The target is a glutaredoxin domain-containing protein from Diacronema lutheri.

Target sequence: MGDANAGIQILVTAMGSNALQVAETRKLVDLLLNKKVTFEQIDGSSDADLRNKMWEKSGKRSYPQIFLNGEFWGDLDMIQSLVDNNEFDKTFAAYMTGPTPRNTQQE

Starting nanobody (VHH), numbered sequentially along the chain: QVQLQESGGGLVQAGGSLRLSCAASGNDDIFYSMGWYRQAPGKEREFVAAIPPLDFTRYADSVKGRFTISRDNAKNTVYLQMNSLKPEDTAVYYCASILYPYWGQGTQVTVSS

Co-folded model of the target and the binder:
């Protein structure tokens, strides 16, 4: 069924024995919220079975990870590269909630 | 309508090579972020390689150094060059438009030892 895994899922950790992973999780969450992206957080420390399936799909045992429609897409560095190159909005337009911001710039 | 067609699968001995192709037709935006995934019987479909915008290619750890994803924008085609194949690489390989959930039908790769 397409709805169970539709959209953006991020694999995160709330129980950070690794301060870098917790900090990167916070950066990713803040970035997505600022971009008005709809996403679901999956806490790998509280759902080990789902975490293990997601790690199997990505081939990585790290946090955070970004999944699109249930499939691994990338990490924070990939998202940041899109933002730095002004490609985020075009890339993720389908995942943004609410009305598309009106373009108030006139040409 | 968007269509993705994979080709290039087959039977190969361990240590051999195959090149998979994925021709995309329809909306040009689907070619913007493309990837290869694979699924062996009884396992989850797993990420293999992606060529997102700006060509920042990514690979699963299990295939780094052996597989190469590339694209030919003039042909709207994405490739997966698979070298040094292992029996563990046996799977159905899927081409996907990652940002929009369009999938090819899959192509079987079988690596015999």
């Amino acid at each position: 069924m397409g709805d169970a895994n539709a959209g953006i899922q991020i694999l995160v950790t709330a129980m950070g024995s690794n301060a870098l992973q917790v900090a990167e999780t916070r950066k990713l969450v803040d970035l997505l919220l600022n971009k008005k992206v709809t996403f679901e957080q999956i806490d790998g420390s509280s759902d080990a079975d789902l975490r293990n399936k997601m790690w199997e799909k990505s081939g990585k045992r790290s946090y955070p990870q970004i999944f699109l429609n249930g499939e691994f897409w990338g990490d924070l560095d990939m998202i940041q590269s899109l933002v730095d190159n002004n490609e985020f909005d075009k890339t993720f337009a389908a995942y943004m909630t609410g009305p598309t911001p009106r373009n108030t710039q006139q040409e | 309508q968007v269509q993705l067609q994979e080709s290039g699968g087959g039977l190969v001995q361990a240590g051999g090579s195959l090149r998979l192709s994925c021709a995309a037709s329809g909306n040009d935006d689907i070619f913007y972020s493309m990837g290869w995934y694979r699924q062996a019987p009884g396992k989850e479909r797993e990420f293999v390689a992606a060529i997102p915008p700006l060509d920042f290619t990514r690979y699963a750890d299990s295939v780094k150094g052996r597989f190469t994803i590339s694209r030919d924008n003039a042909k709207n085609t994405v490739y997966l060059q698979m070298n040094s194949l292992k029996p563990e690489d046996t799977a159905v390989y899927y081409c996907a438009s990652i940002l929009y959930p369009y999938w090819g039908q899959g192509t079987q790769v079988t690596v015999s030892s």

Every structure and every effect on binding described here is a computed prediction, not a measurement.

## Mutant 1: P52M

Does P52M make the nanobody bind the target better than the starting design, our reference?

Prediction: No, it binds worse. In the reference, P52 of the binder's CDR2 rests against M78 on a target helix. With methionine there, no reliable complex emerges. Both side chains are nonpolar, but proline is compact and restrains the backbone, so a long, flexible replacement may unsettle the loop.

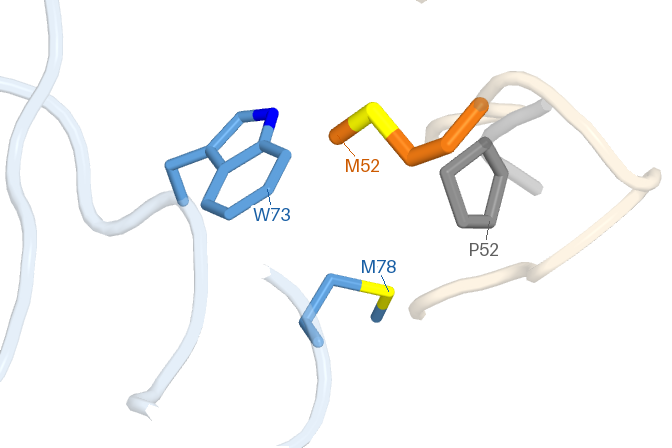
P52M beside target W73 and M78, with the old side chain gray, the new one orange and target residues blue. Here and below, any dashes link polar atoms that lie close in one sampled model; some don't hold up in repeat predictions, and the text doesn't count them.

## Mutant 2: Y32F

Rank Y32F against the reference: which is expected to bind more strongly?

Prediction: The reference does. Y32, in the binder's CDR1, hydrogen-bonds to target E87 and lies against target K90 and T91. Phenylalanine keeps the ring but lacks the hydroxyl, and the mutant's placement becomes uncertain. This suggests that a ring alone is not enough on such a polar patch.

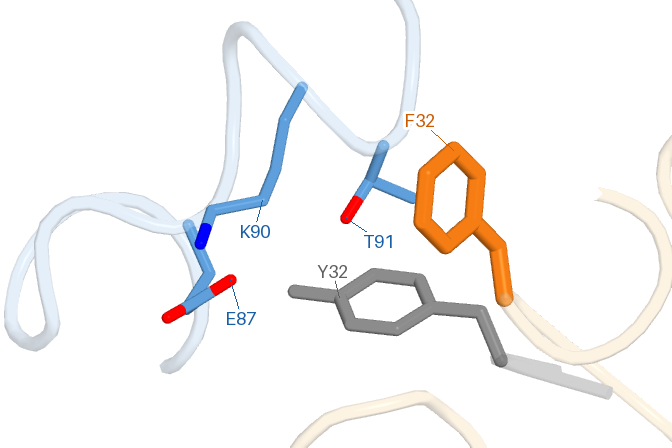
Y32F with target E87, K90 and T91.

## Mutant 3: Y32R

Should Y32R be avoided?

Prediction: Yes, binding drops. Arginine could in principle pair with target E87, the tyrosine's hydrogen-bond partner, but no dependable binding mode is found. It gives up the ring and would bring a positive charge near target K90, either of which could outweigh that attraction.

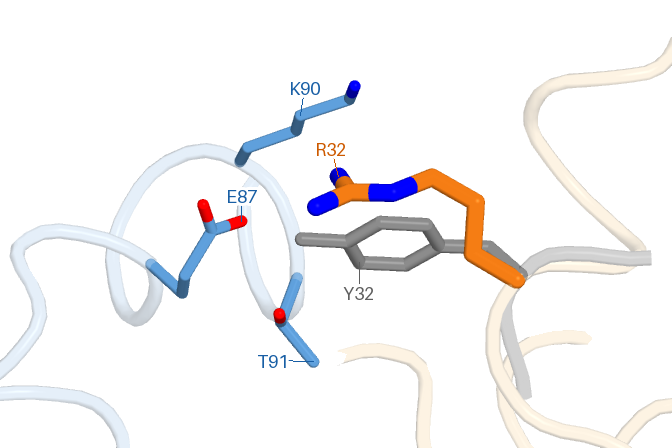
Y32R laid onto the reference pose, with target E87, K90 and T91.

## Mutant 4: F56R

We need a binder at least as good as the reference. Does F56R clear that bar?

Prediction: No, it falls short. The binder's F56, in CDR2, sits against M78 and S81 of the target, and the arginine mutant cannot be placed with confidence. A flexible, charged side chain is probably a poor substitute for a flat, nonpolar ring over methionine.

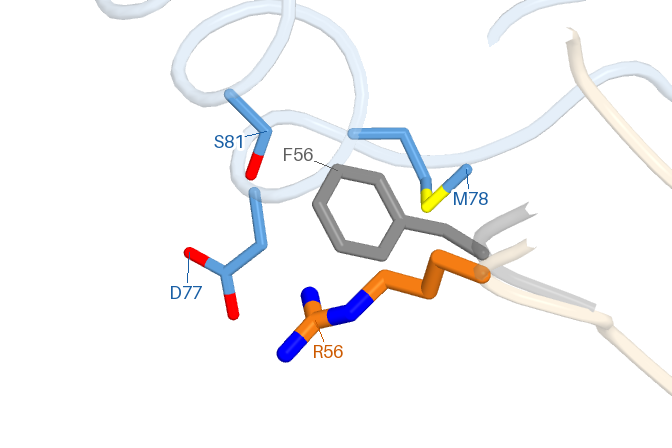
F56R laid onto the reference pose, with target D77, M78 and S81.

## Mutant 5: L99I

Consider L99I. Does it raise, lower or preserve binding?

Prediction: It raises it greatly. In the binder's CDR3, L99 touches target T91 and makes a backbone hydrogen bond to target Y95. Isoleucine keeps both and adds side-chain contact with target L68 and Y95. Next door, binder I98 gains contact with target E71, although binder K64 also comes near the like-charged K60 of the target.

Isoleucine branches closer to the backbone than leucine does, which may seat the loop better on this largely hydrophobic surface. L99I is carried forward as the new reference.

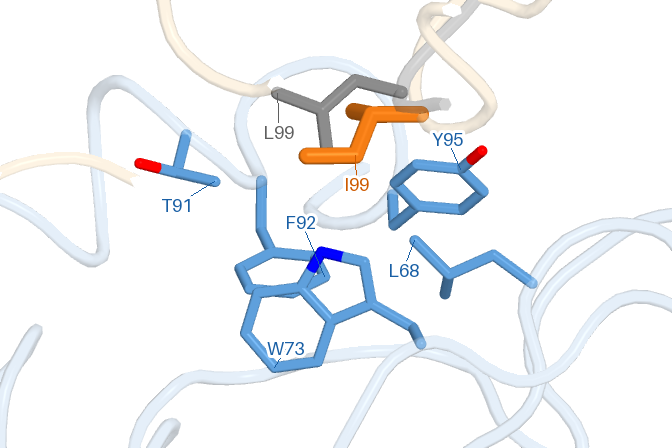
L99I with target L68, W73, T91, F92 and Y95.

## Mutant 6: L54G

True or false: compared with the reference, L54G changes predicted binding very little.

Prediction: False; binding improves. L54, in the binder's CDR2, leans on target N85, whereas glycine only grazes it. Binder K64 also no longer sits close to target K60.

Leucine may gain little from a polar neighbor, and glycine may let the loop turn more comfortably. Easing the repulsion between the lysines could help too. The reference now carries L54G/L99I.

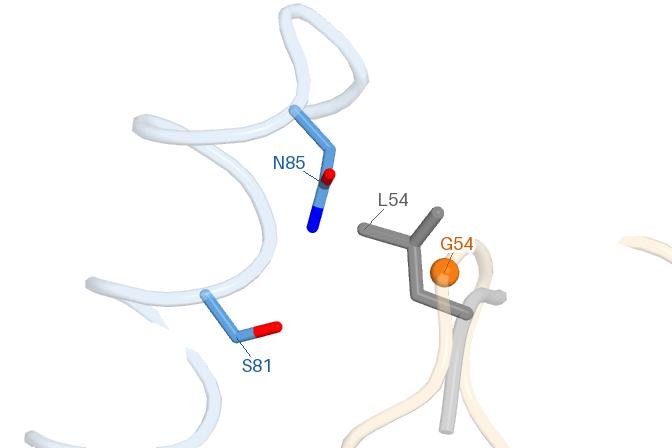
L54G with target S81 and N85.

## Mutant 7: F56W

Does F56W improve predicted binding?

Prediction: No, it binds much worse. In the current reference, binder F56 covers target D77, M78 and S81. Tryptophan keeps M78 and S81 and even adds a hydrogen bond to S81, but loses D77. These contacts hardly explain so large a drop, though the bigger ring may fit awkwardly against the helix.

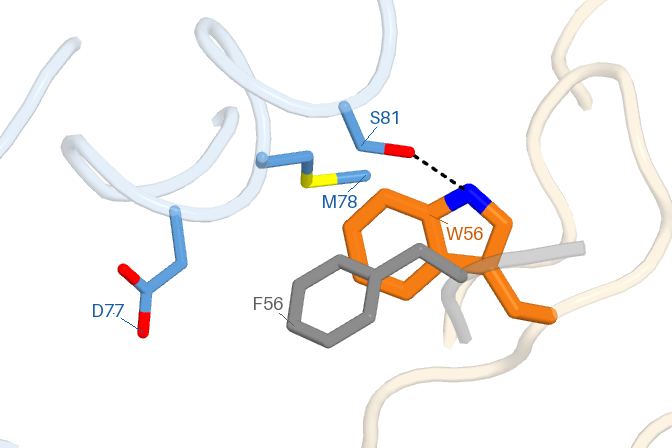
F56W with target D77, M78 and S81.

## Mutant 8: I98R

Which should bind the target more strongly, I98R or the reference?

Prediction: The reference, by a wide margin. I98, in the binder's CDR3, nestles against the target's strand residues L68, E71 and W73, while its backbone hydrogen-bonds to target N69. Arginine leaves the complex without a convincing pose. Despite the nearby glutamate, burying a charge against leucine and tryptophan is likely to be costly.

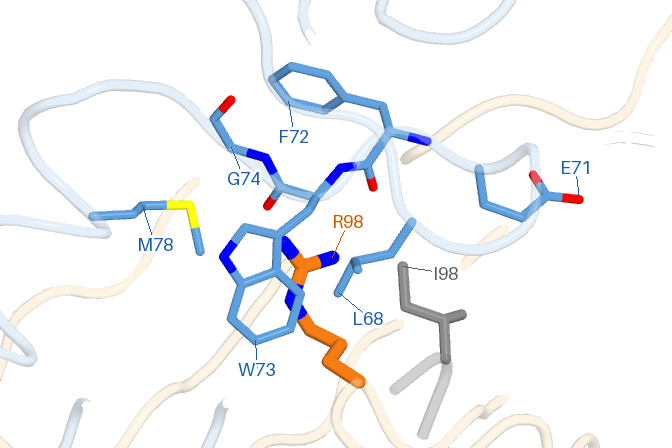
I98R laid onto the reference pose, with target L68, E71, F72, W73, G74 and M78.

## Mutant 9: P53F

Is P53F a mutation to avoid?

Prediction: Not necessarily; it is about neutral. P53, in the binder's CDR2, contacts target L82 and E87, and phenylalanine extends that reach to target M78 and N85. Binder Y32 gains hydrogen bonds to target T91 and the backbone of target E87, while binder F56 loses touch with target S81. The gains may be offset by that loss or by giving up proline's rigidity. The reference keeps P53.

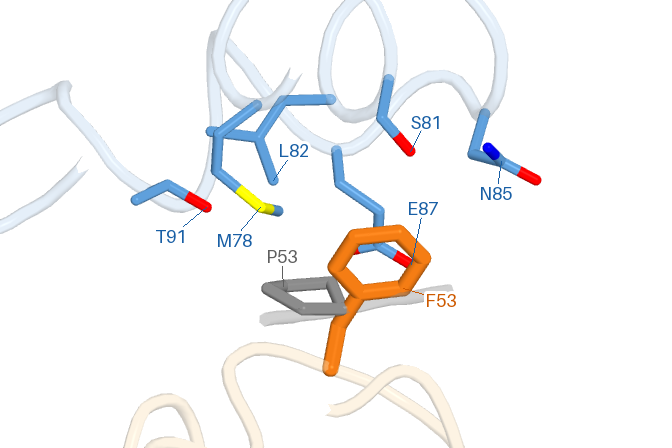
P53F with target M78, S81, L82, N85, E87 and T91.

## Mutant 10: S33D

Does S33D give a binder at least as good as the reference?

Prediction: No, it binds less well. S33, in the binder's CDR1, sits against target W73, and aspartate turns that contact into a hydrogen bond. Binder R58 also moves away from the like-charged target K60. However, binder I98 loses both its contact with target L68 and its backbone hydrogen bond to target N69. The larger, charged side chain seems to gain its bond at the expense of CDR3's fit.

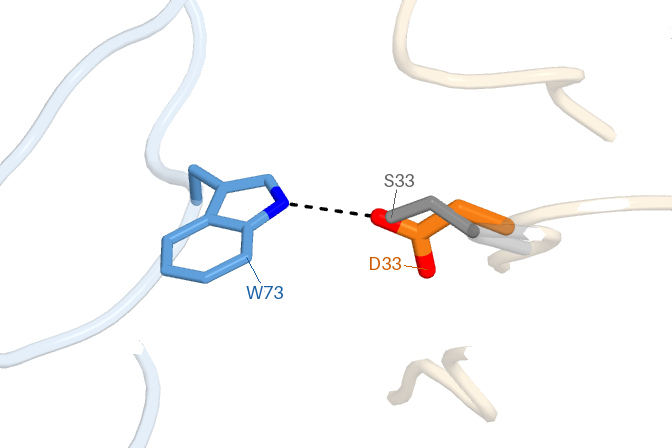
S33D with target W73.

## Mutant 11: Y32K

Take Y32K. Does binding rise, fall or hold?

Prediction: It falls sharply. In the current reference, binder Y32 lies along target K90 and hydrogen-bonds to it. The lysine mutant has no trustworthy pose, plausibly because it loses the ring and sets one positive charge beside another. Together with the phenylalanine and arginine results, this points to a need for both tyrosine's ring and its hydroxyl.

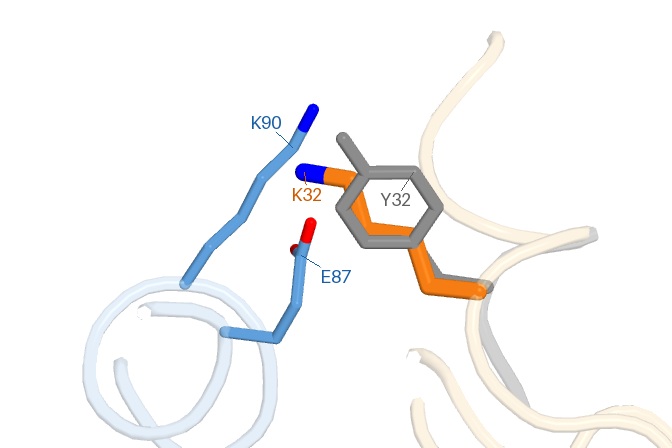
Y32K laid onto the reference pose, with target E87 and K90.

## Mutant 12: F56H

True or false: F56H leaves predicted binding nearly unchanged.

Prediction: False; binding deteriorates badly. The binder's contacts from F56 to target D77, M78 and S81 give way to an uncertain arrangement. Histidine is aromatic, but smaller and more polar. Since arginine and tryptophan also fare worse, the site appears to want both the size and the nonpolar character of phenylalanine.

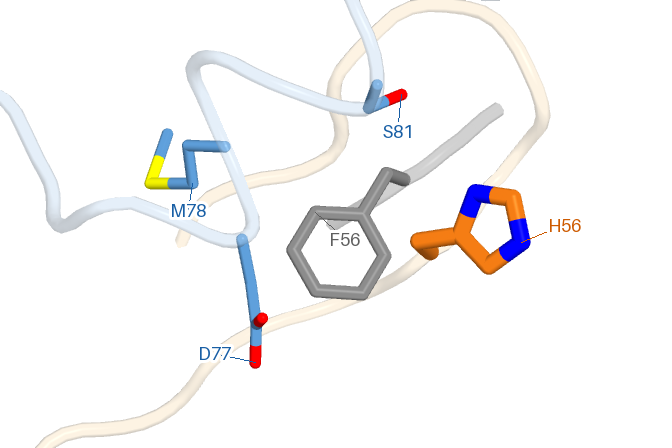
F56H with target D77, M78 and S81.

## Mutant 13: P101A

Does P101A help the nanobody bind?

Prediction: No, binding is far weaker. P101, in the binder's CDR3, rests on N69 in a target loop. The mutant docks differently, with its alanine against target V22 instead. Proline may hold CDR3 in the shape that presents I98 and I99, so its value could go well beyond its own contact.

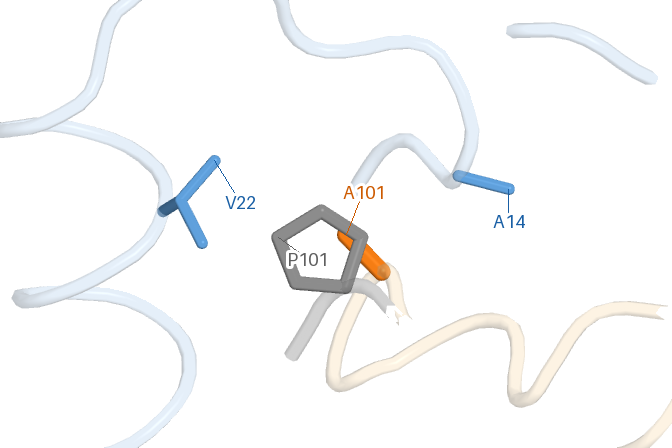
P101A with the old binder laid onto the new pose, showing target A14 and V22.

## Mutant 14: S33T

Rank S33T against the reference: which comes out stronger?

Prediction: The reference is much stronger. Threonine adds only a methyl group to the binder's serine, which lies against target W73, yet no well-defined complex results. Taken with the aspartate result, this suggests there is little spare room beside the tryptophan.

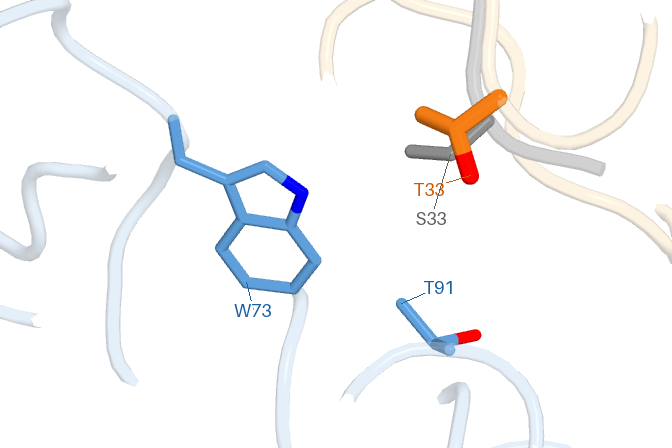
S33T with target W73 and T91.

## Mutant 15: D29Y

Should we steer clear of D29Y?

Prediction: Yes, binding drops steeply. D29, in the binder's CDR1, forms a salt bridge with target K90. Tyrosine makes no lasting contact with the target, and the nanobody adopts a different pose. The charge pair probably helps fix the binder's orientation, a job that a bulky neutral ring does not take over.

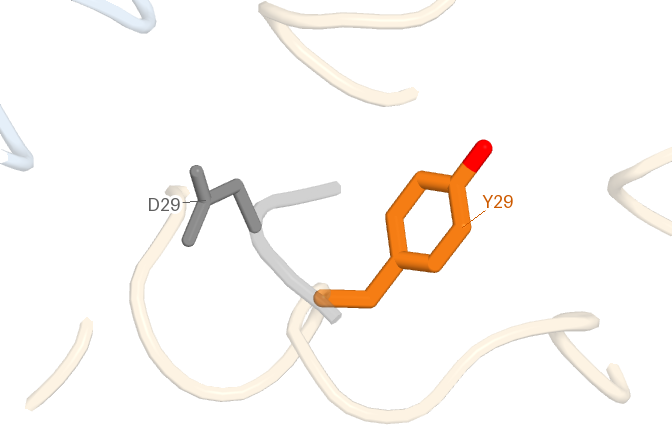
D29Y with the old binder laid onto the new pose.

## Mutant 16: I99L

Does I99L, which restores the original leucine while keeping G54, at least match the reference?

Prediction: No, it falls below it. Binder I99 contacts target L68 and T91, with backbone hydrogen bonds to target N69 and Y95. Leucine retains all of these and also reaches target F92, so the contacts do not explain the loss. The result does agree with the earlier preference for isoleucine, which may reflect how its branching shapes the loop.

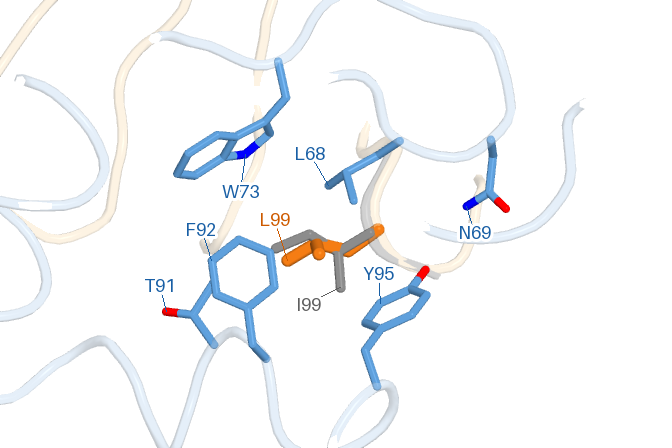
I99L with target L68, N69, W73, T91, F92 and Y95.

## What this target wants from a binder

The best design overall is L54G/L99I. It is predicted to bind far better than the starting nanobody, and its modelled interface is a confident one.

Final sequence: QVQLQESGGGLVQAGGSLRLSCAASGNDDIFYSMGWYRQAPGKEREFVAAIPPGDFTRYADSVKGRFTISRDNAKNTVYLQMNSLKPEDTAVYYCASIIYPYWGQGTQVTVSS

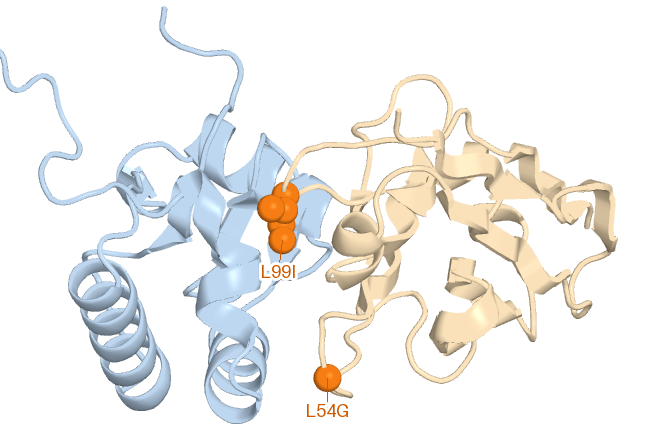
The final complex, with the target pale blue, the binder pale orange and the mutated positions as orange spheres.

In the binder's CDR3, the predictions favor isoleucine at both 98 and 99, covering the target surface around L68, W73 and T91 while the backbone hydrogen-bonds to target N69 and Y95. Proline at binder position 101 appears to support that arrangement.

In CDR2, they favor P52 and F56 against target M78, with glycine in place of leucine at 54. Position 53 accepts either proline or phenylalanine. In CDR1, they favor an acidic residue at 29 and tyrosine at 32, both engaging target K90, and a small serine at 33 beside target W73.

Other modelled contacts are untested by mutation. Binder R58 pairs with target D75, and the framework residues Y37, E44 to F47 and W103 meet target E56, K57, E71 and F72, including a salt bridge from binder R45 to target E71.

The predictions disfavor positive charge at binder positions 32, 56 and 98, extra bulk at 33, other rings at 56, and the loss of P52, P101 or D29. An added hydrogen bond or a wider contact patch does not by itself improve predicted binding here; side-chain shape and loop fit seem to matter more.